# Designing a minibinder for the KH-like domain of Der

The target is the KH-like domain of the GTPase Der from Solidesulfovibrio magneticus.

Target sequence: IRIGTGELNRAMRASLDKHQPPLVNGRRAKFYYLTQAADAPPTFVFFVSDTERVRDSYIKYLENSLRKLFGIATAPVKVVCRASH

Starting binder sequence: SVRDRAMRIIEQARRELERVARSGDPENAEDRFDRLMRNFSREINRFTDEHRDDPDLDEYERSFAATIIEIMRLFNEWEEENEDDDDDDGDDQ

Computed backbone of the complex, before any changes:
């Protein structure tokens, strides 16, 4: 399955607005952009301010939101977070 | 053209980053950068919706992703040069 970047980013923004990332060491990770890097398995890359503030549970929340919205039931997906450093 | 629009979206994001850097206002830099990234994402979303059937869409999306990486890196470098809100004290140990 391939999902358009516009649809992905709207979904990410809605999910962030609904449940913002938790504080980690006094700050919240910022999620700037989302893209799909591969189809098989679907691989989603989140571009973030830093990876140390990205909790596994929060990434799972975002993944579940994508699965629900785009009908990716139980198929494997890969999720990758990238930061500039 | 579609290509021209993609290039204008990228150029606008780069100009906004230059404005953040030139402002010399580290106190508001994160807010300005967040607004830059939201605006850039919004323009990308409009572009991809409007041109979803364009055969070159993957090329444009890769260019947008590369631009995101570049802008994030440049802003972090700028922040490191200006990160120390405490550097106004300069000479303190």
């Amino acid at each position: 399955i391939r999902i358009g970047t516009g649809e992905l980013n709207r979904a990410m923004r809605a999910s962030l607005d609904k449940h913002q990332p938790p504080l980690v060491n006094g700050r919240r990770a910022k999620f700037y952009y989302l893209t799909q890097a591969a189809d098989a398995p679907p691989t989603f890359v989140f571009f973030v301010s830093d990876t140390e503030r990205v909790r596994d549970s929060y990434i799972k929340y975002l993944e579940n939101s994508l699965r629900k919205l785009f009908g990716i039931a139980t198929a494997p997906v890969k999720v990758v977070c990238r930061a500039s450093h | 053209s579609v290509r021209d629009r993609a290039m204008r979206i990228i150029e606008q994001a780069r100009r906004e980053l230059e404005r953040v850097a030139r402002s010399g206002d580290p106190e508001n830099a994160e807010d300005r950068f967040d607004r830059l990234m939201r605006n850039f994402s919004r323009e990308i979303n409009r572009f991809t919706d409007e041109h979803r059937d364009d055969p070159d869409l993957d090329e444009y999306e890769r260019s947008f992703a590369a631009t995101i990486i570049e802008i994030m890196r440049l802003f972090n470098e700028w922040e490191e040069e200006n990160e120390d809100d405490d550097d106004d004290d300069g000479d303190d140990q």

All structures and outcomes here are computed predictions, and none has been confirmed by experiment.

## 1. Ile44→Glu + Met72→Ile

Under Ile44→Glu + Met72→Ile, the binder's predicted affinity falls sharply. In the starting design, Ile44 on helix 2 rests against target Tyr33, while Met72 on helix 3 touches target Tyr32, Phe47, Ala83 and Ser84. The variant has no reliable docked structure. Burying a charge against an aromatic ring could be costly, but the two mutations cannot be judged separately. The starting design remains the current lead.

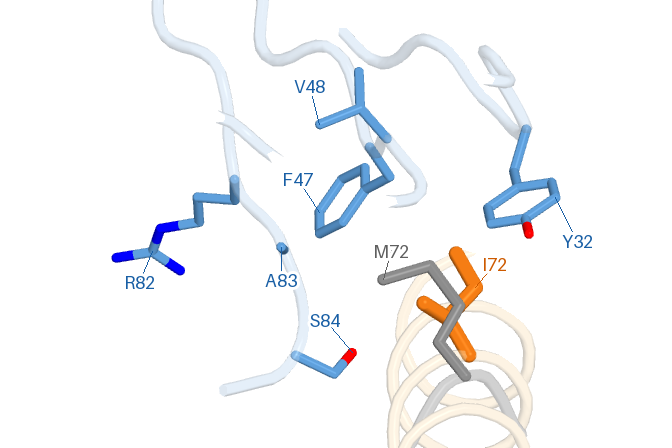
Met72→Ile near target Tyr32, Phe47, Val48, Arg82, Ala83 and Ser84, with the old side chain gray, the new one orange and target residues blue. Only one of the repeated predictions is pictured each time, with dashes for its possible hydrogen bonds; the text follows the consensus of the predictions, so the two can differ.

## 2. Ile69→Leu

With Ile69→Leu, predicted binding gets better. This helix 3 position keeps its contact with target Phe47 and now also reaches target Arg82, although binder Met72 loses touch with target Tyr32. Leucine branches farther from the backbone than isoleucine, which may fit this strand surface better. The variant becomes the current lead.

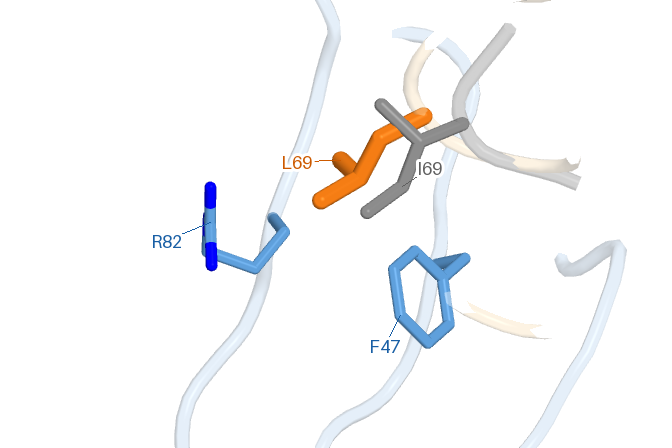
Ile69→Leu beside target Phe47 and Arg82.

## 3. Ser41→Phe + Asp49→Glu

Introduce Ser41→Phe + Asp49→Glu, and the result is a steep decline in predicted binding. On helix 2 of the current lead, Ser41 hydrogen-bonds to the backbone of target Tyr32, and Asp49 forms a salt bridge with target Arg10. The variant cannot be placed on the target with confidence. Since glutamate preserves the charge, a bulky ring at a close approach is the likelier culprit. Both mutations are dropped.

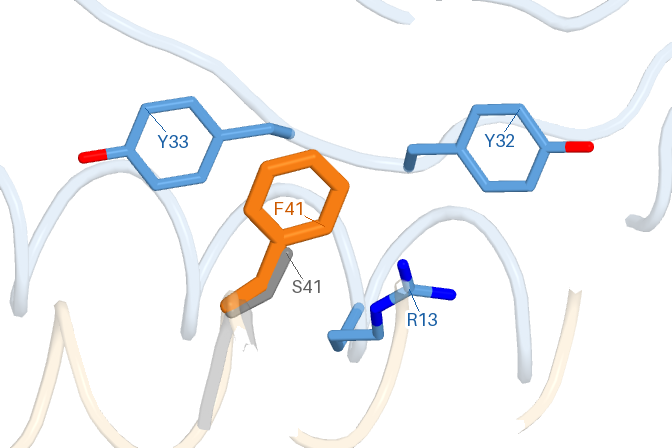
Ser41→Phe, laid onto the earlier design's pose, near target Arg13, Tyr32 and Tyr33.

## 4. Ser41→Ala + Asn76→Arg

Predicted engagement of the target by the Ser41→Ala + Asn76→Arg variant is essentially unchanged. Ala41 gives up the backbone hydrogen bond and only grazes target Tyr32 and Tyr33. On helix 3, Arg76 brushes target Ser84 and His85, where asparagine packed against and hydrogen-bonded to the histidine. Binder Asn45 also loses its hydrogen bond to target Asn9. These bonds appear dispensable, unless opposing effects cancel. The current lead stays.

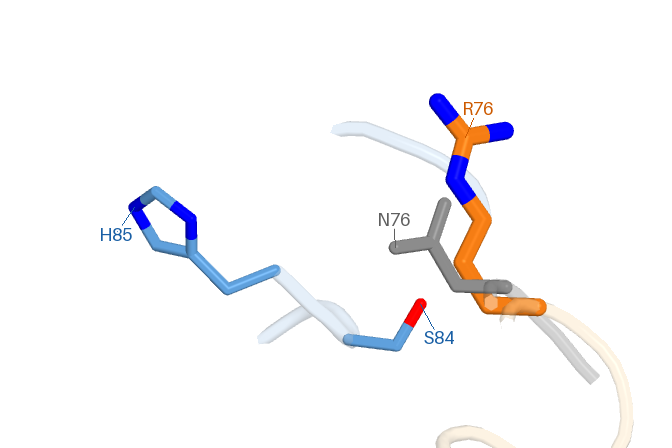
Asn76→Arg beside target Ser84 and His85.

## 5. Arg42→Asp + Asn45→Val

Should Arg42→Asp + Asn45→Val be adopted, the target is expected to be held more tightly. Both lie on helix 2. Arg42 had no stable partner, whereas Asp42 forms a salt bridge with target Arg13. Val45 keeps asparagine's packing on target Gly6 and Asn9, without the hydrogen bond.

Binder Ser41 switches its hydrogen bond from the target's Tyr32 backbone to Arg13. Binder Met72 regains target Tyr32, and binder Thr48 loses a bond to the backbone of target Gly6. Better charge matching and nonpolar packing may both contribute, and the pair enters the current lead.

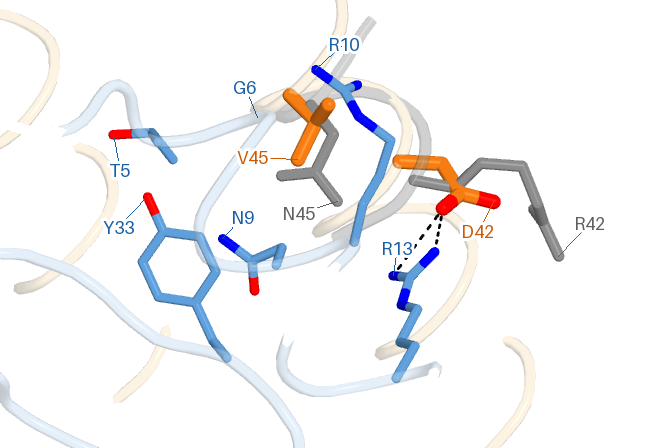
Arg42→Asp + Asn45→Val with target Thr5, Gly6, Asn9, Arg10, Arg13 and Tyr33.

## 6. Val45→Thr + Thr48→Asn

The Val45→Thr + Thr48→Asn variant is predicted to be a worse binder than the current lead. Thr45 touches target Gly6 but no longer Asn9, while Asn48, also on helix 2, still lies against target Thr5. Binder Ser41 and Asp42 both lose their bonds to target Arg13. The more polar pair may seat the helix less well, and neither mutation is kept.

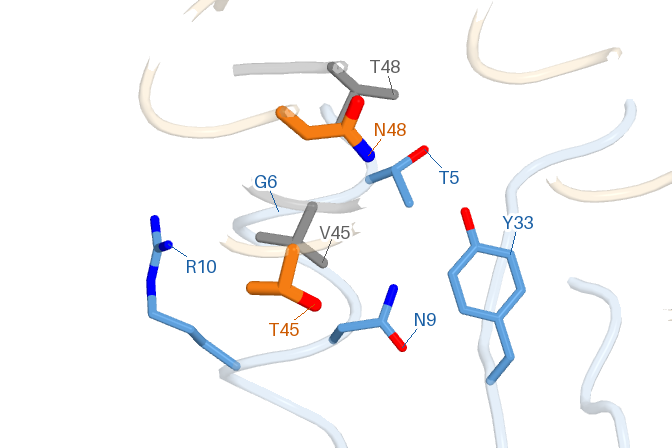
Val45→Thr + Thr48→Asn with target Thr5, Gly6, Asn9, Arg10 and Tyr33.

## 7. Ser41→Phe + Leu69→Tyr

Under Ser41→Phe + Leu69→Tyr, predicted affinity drops a long way. The mutations replace the serine bonded to target Arg13 and the leucine resting on target Phe47 and Arg82, and no dependable complex emerges. Either ring could crowd the interface. Phe41 has now appeared in two such variants, which casts suspicion on it without clearing Tyr69. Both are discarded.

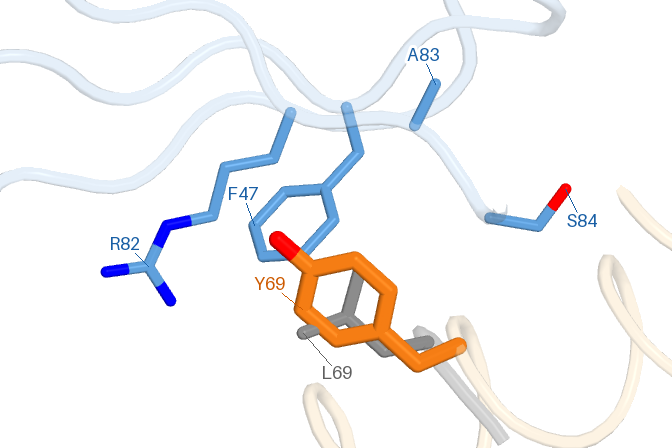
Leu69→Tyr near target Phe47, Arg82, Ala83 and Ser84.

## 8. Asp42→Arg

When it comes to Asp42→Arg, computed binding gets worse. The salt bridge to target Arg13 disappears, and the arginine finds no lasting partner. Binder Ser41 returns from target Arg13 to the Tyr32 backbone, while binder Met72 trades target Tyr32 for Ser84. This reversal isolates one mutation from variant 5 and supports a benefit from Asp42, plausibly through its opposite charge to target Arg13. Asp42 stays.

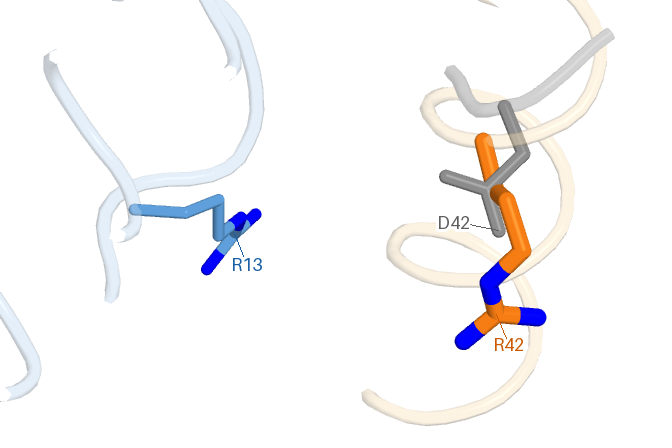
Asp42→Arg beside target Arg13.

## 9. Thr48→Asn + Met72→Ile

Introduce Thr48→Asn + Met72→Ile, and predicted binding declines. Asn48 makes only glancing contact with target Thr5, against which threonine packed. Ile72 keeps target Tyr32 but lets go of Phe47 and Ala83. Packing thins at both sites, so either could be responsible, although Asn48 was also present in the weaker variant 6. The current lead is unchanged.

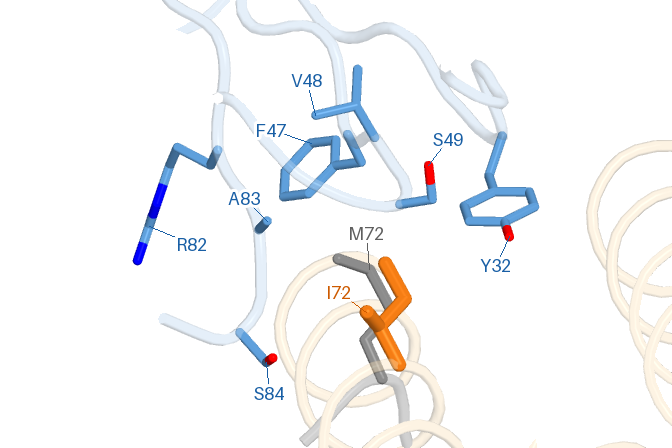
Met72→Ile among target Tyr32, Phe47, Val48, Ser49, Arg82, Ala83 and Ser84.

## 10. Phe33→Ile

Engagement of the target by the Phe33→Ile variant is predicted to weaken. Phe33, on helix 2, lies against target Tyr32, whereas isoleucine makes no consistent contact. A new contact between binder Asn76 and target His85 does not make up the difference. The position seems to need the reach or flat face of the ring, and Phe33 is retained.

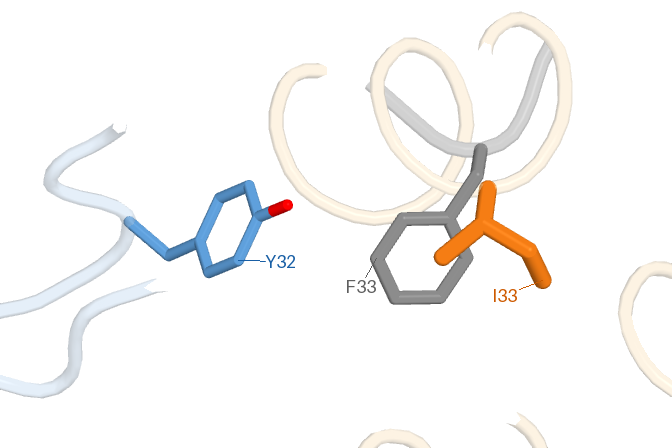
Phe33→Ile beside target Tyr32.

## 11. Glu30→Arg + Met72→Ile

Should Glu30→Arg + Met72→Ile be adopted, the predicted grip on the target tightens. On helix 2, Glu30 formed salt bridges with target Arg27 and Lys30 and packed against the lysine. Arg30 gives these up and sits near the like charge of target Arg27. Ile72 touches target Tyr32 and Ala83 but lacks methionine's contact with Phe47.

The contacts do not explain the gain. Ile72 also appeared in two weaker variants, so its effect may depend on its partner, and neither mutation can be credited alone. Both join the current lead.

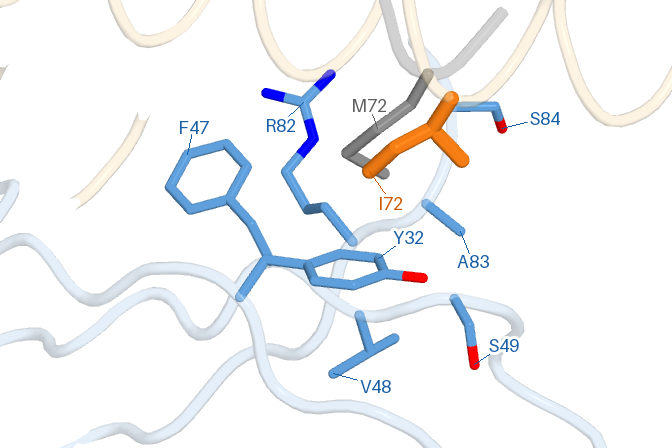
Met72→Ile surrounded by target Tyr32, Phe47, Val48, Ser49, Arg82, Ala83 and Ser84.

## 12. Glu61→Arg

The Glu61→Arg variant is expected to bind less well than the current lead. Glu61, on helix 3, hydrogen-bonds to target Thr5. Arginine bonds to the backbone of target Gln36 instead, but brings a positive charge close to target Arg2. Repulsion and the lost Thr5 bond probably outweigh the new contact. Glu61 is kept.

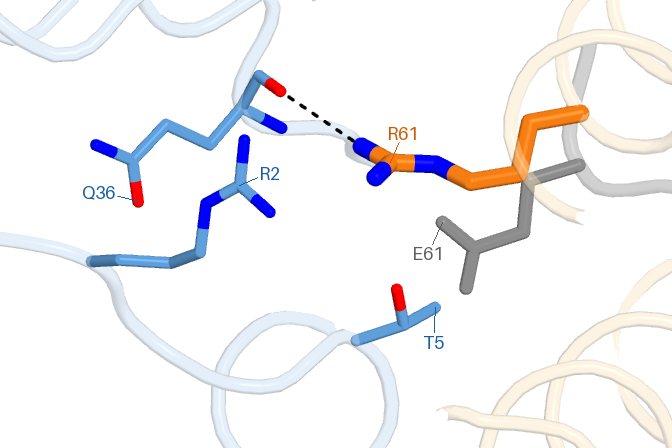
Glu61→Arg with target Arg2, Thr5 and Gln36.

## 13. Arg30→Asp

Under Arg30→Asp, modelled affinity moves downward. Aspartate replaces a like-charge pairing with a salt bridge to target Arg27, so the contacts would suggest the opposite result. Together with variant 11, this suggests that a salt bridge from this position is not enough to improve the design. Aspartate's poor helix-forming tendency might play a part. Arg30 remains.

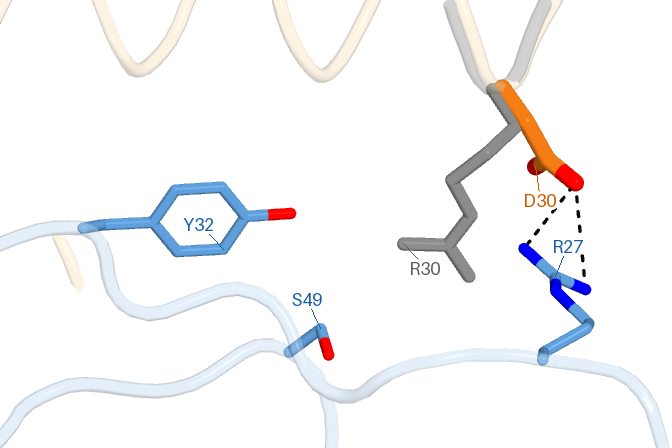
Arg30→Asp with target Arg27, Tyr32 and Ser49.

## 14. Asp42→Asn + Ile72→Val

With Asp42→Asn + Ile72→Val, predicted binding gets worse. Neutral Asn42 offers target Arg13 a hydrogen bond in place of a salt bridge, and binder Arg38 stops packing against that arginine. Val72, one carbon shorter than isoleucine, keeps target Tyr32 but no longer reaches Ala83. Either loss could account for the decline, and neither mutation is carried forward.

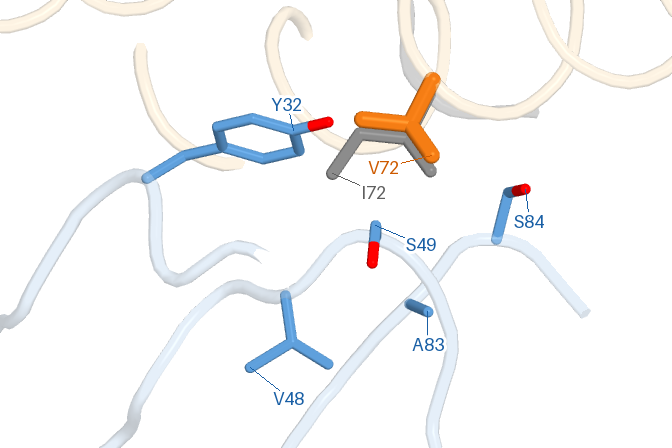
Ile72→Val with target Tyr32, Val48, Ser49, Ala83 and Ser84.

## 15. Glu61→Lys

Introduce Glu61→Lys, and computed binding declines. Lysine loses the hydrogen bond to target Thr5 and merely skims Thr5 and Thr35. Elsewhere, binder Thr48, Asp49 and Ile72 lose their contacts with target Thr5, Arg10 and Ala83, respectively. Both positive substitutions at position 61 fare worse, suggesting that this site prefers an acidic hydrogen-bond acceptor. The current lead keeps Glu61.

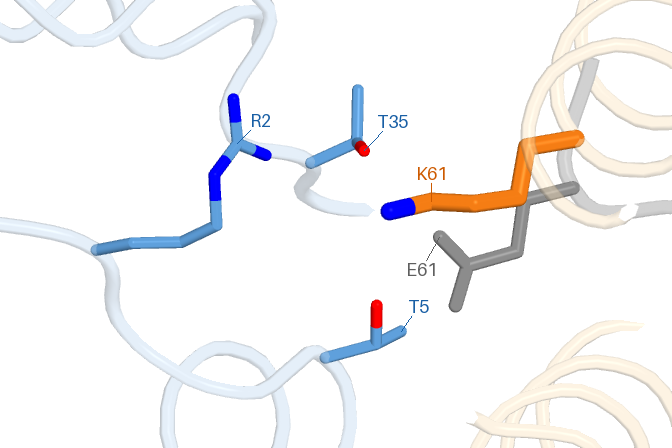
Glu61→Lys with target Arg2, Thr5 and Thr35.

## 16. Ser41→Val

Engagement of the target by the Ser41→Val variant is predicted to strengthen. In the current lead, serine hydrogen-bonds to target Arg13 and the Tyr32 backbone. Valine gives up both bonds and packs against target Tyr33. The site apparently rewards a nonpolar group of the right size: alanine hardly reaches the ring, and phenylalanine is probably too large, though both were tested alongside other mutations. Val41 enters the current lead.

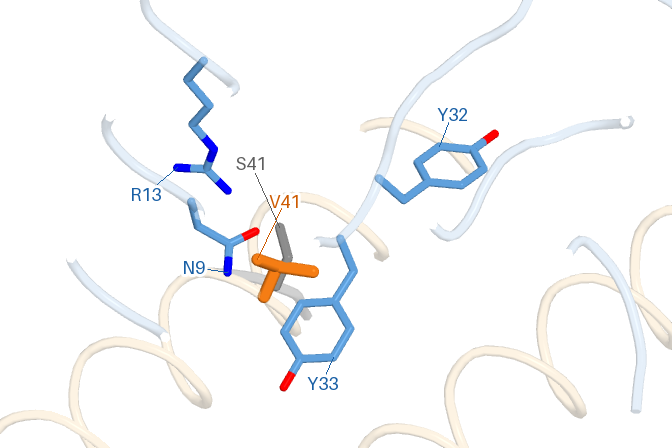
Ser41→Val with target Asn9, Arg13, Tyr32 and Tyr33.

## 17. Met37→Phe

Should Met37→Phe be adopted, the target is expected to be held more weakly. Both side chains pack against target Tyr32 from helix 2, but with Phe37 present, binder Phe33 loses its own contact with that ring. Flexible methionine may share the tyrosine more easily than a second rigid ring can. Met37 is retained.

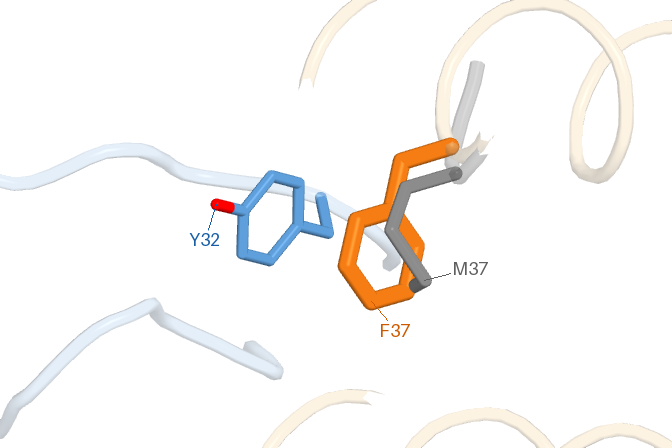
Met37→Phe beside target Tyr32.

## What this target wants from a binder

The best design is variant 16, which carries Glu30→Arg + Ser41→Val + Arg42→Asp + Asn45→Val + Ile69→Leu + Met72→Ile. It has a confidently modelled interface and is predicted to bind far better than the starting design.

Final binder sequence: SVRDRAMRIIEQARRELERVARSGDPENARDRFDRLMRNFVDEIVRFTDEHRDDPDLDEYERSFAATILEIIRLFNEWEEENEDDDDDDGDDQ

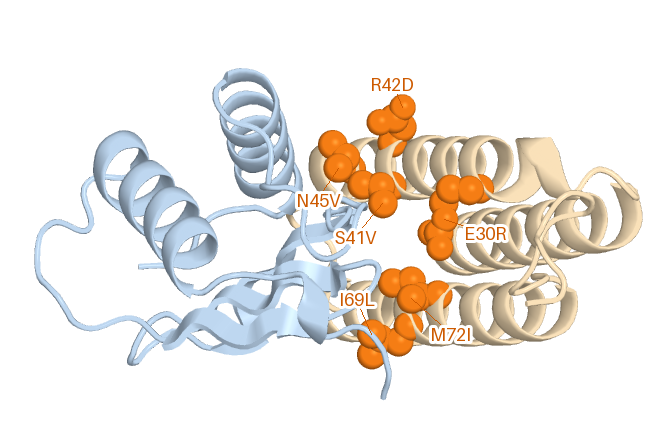
The final complex, with the target pale blue, the binder pale orange and the side chains that differ from the start shown as orange spheres.

The predictions favor close nonpolar packing over the target's exposed aromatic residues. Binder Phe33, Met37 and Ile72 cover target Tyr32; binder Val41, Ile44 and Ile68 meet target Tyr33; and binder Ala65, Ile68 and Leu69 meet target Phe47. Single mutations support a ring at binder position 33, methionine at 37, valine at 41 and leucine at 69. Binder Val45 and Thr48 extend the packing onto the target helix bearing Thr5, Gly6 and Asn9.

Around this core, the predictions favor acidic residues at binder position 42, facing target Arg13, and position 61, facing target Thr5. Binder Asp34, Asp49 and Glu79 add salt bridges to target Lys30, Arg10 and Arg27, though their individual value is untested. Binder position 30 is an exception to charge matching, since arginine outperforms aspartate there.

The predictions disfavor positive charge at binder positions 42 and 61 and a ring at 37. With less certainty, because the mutations came in pairs, they also argue against rings at 41 and 69, a charge at 44 and more polar residues at 45 and 48.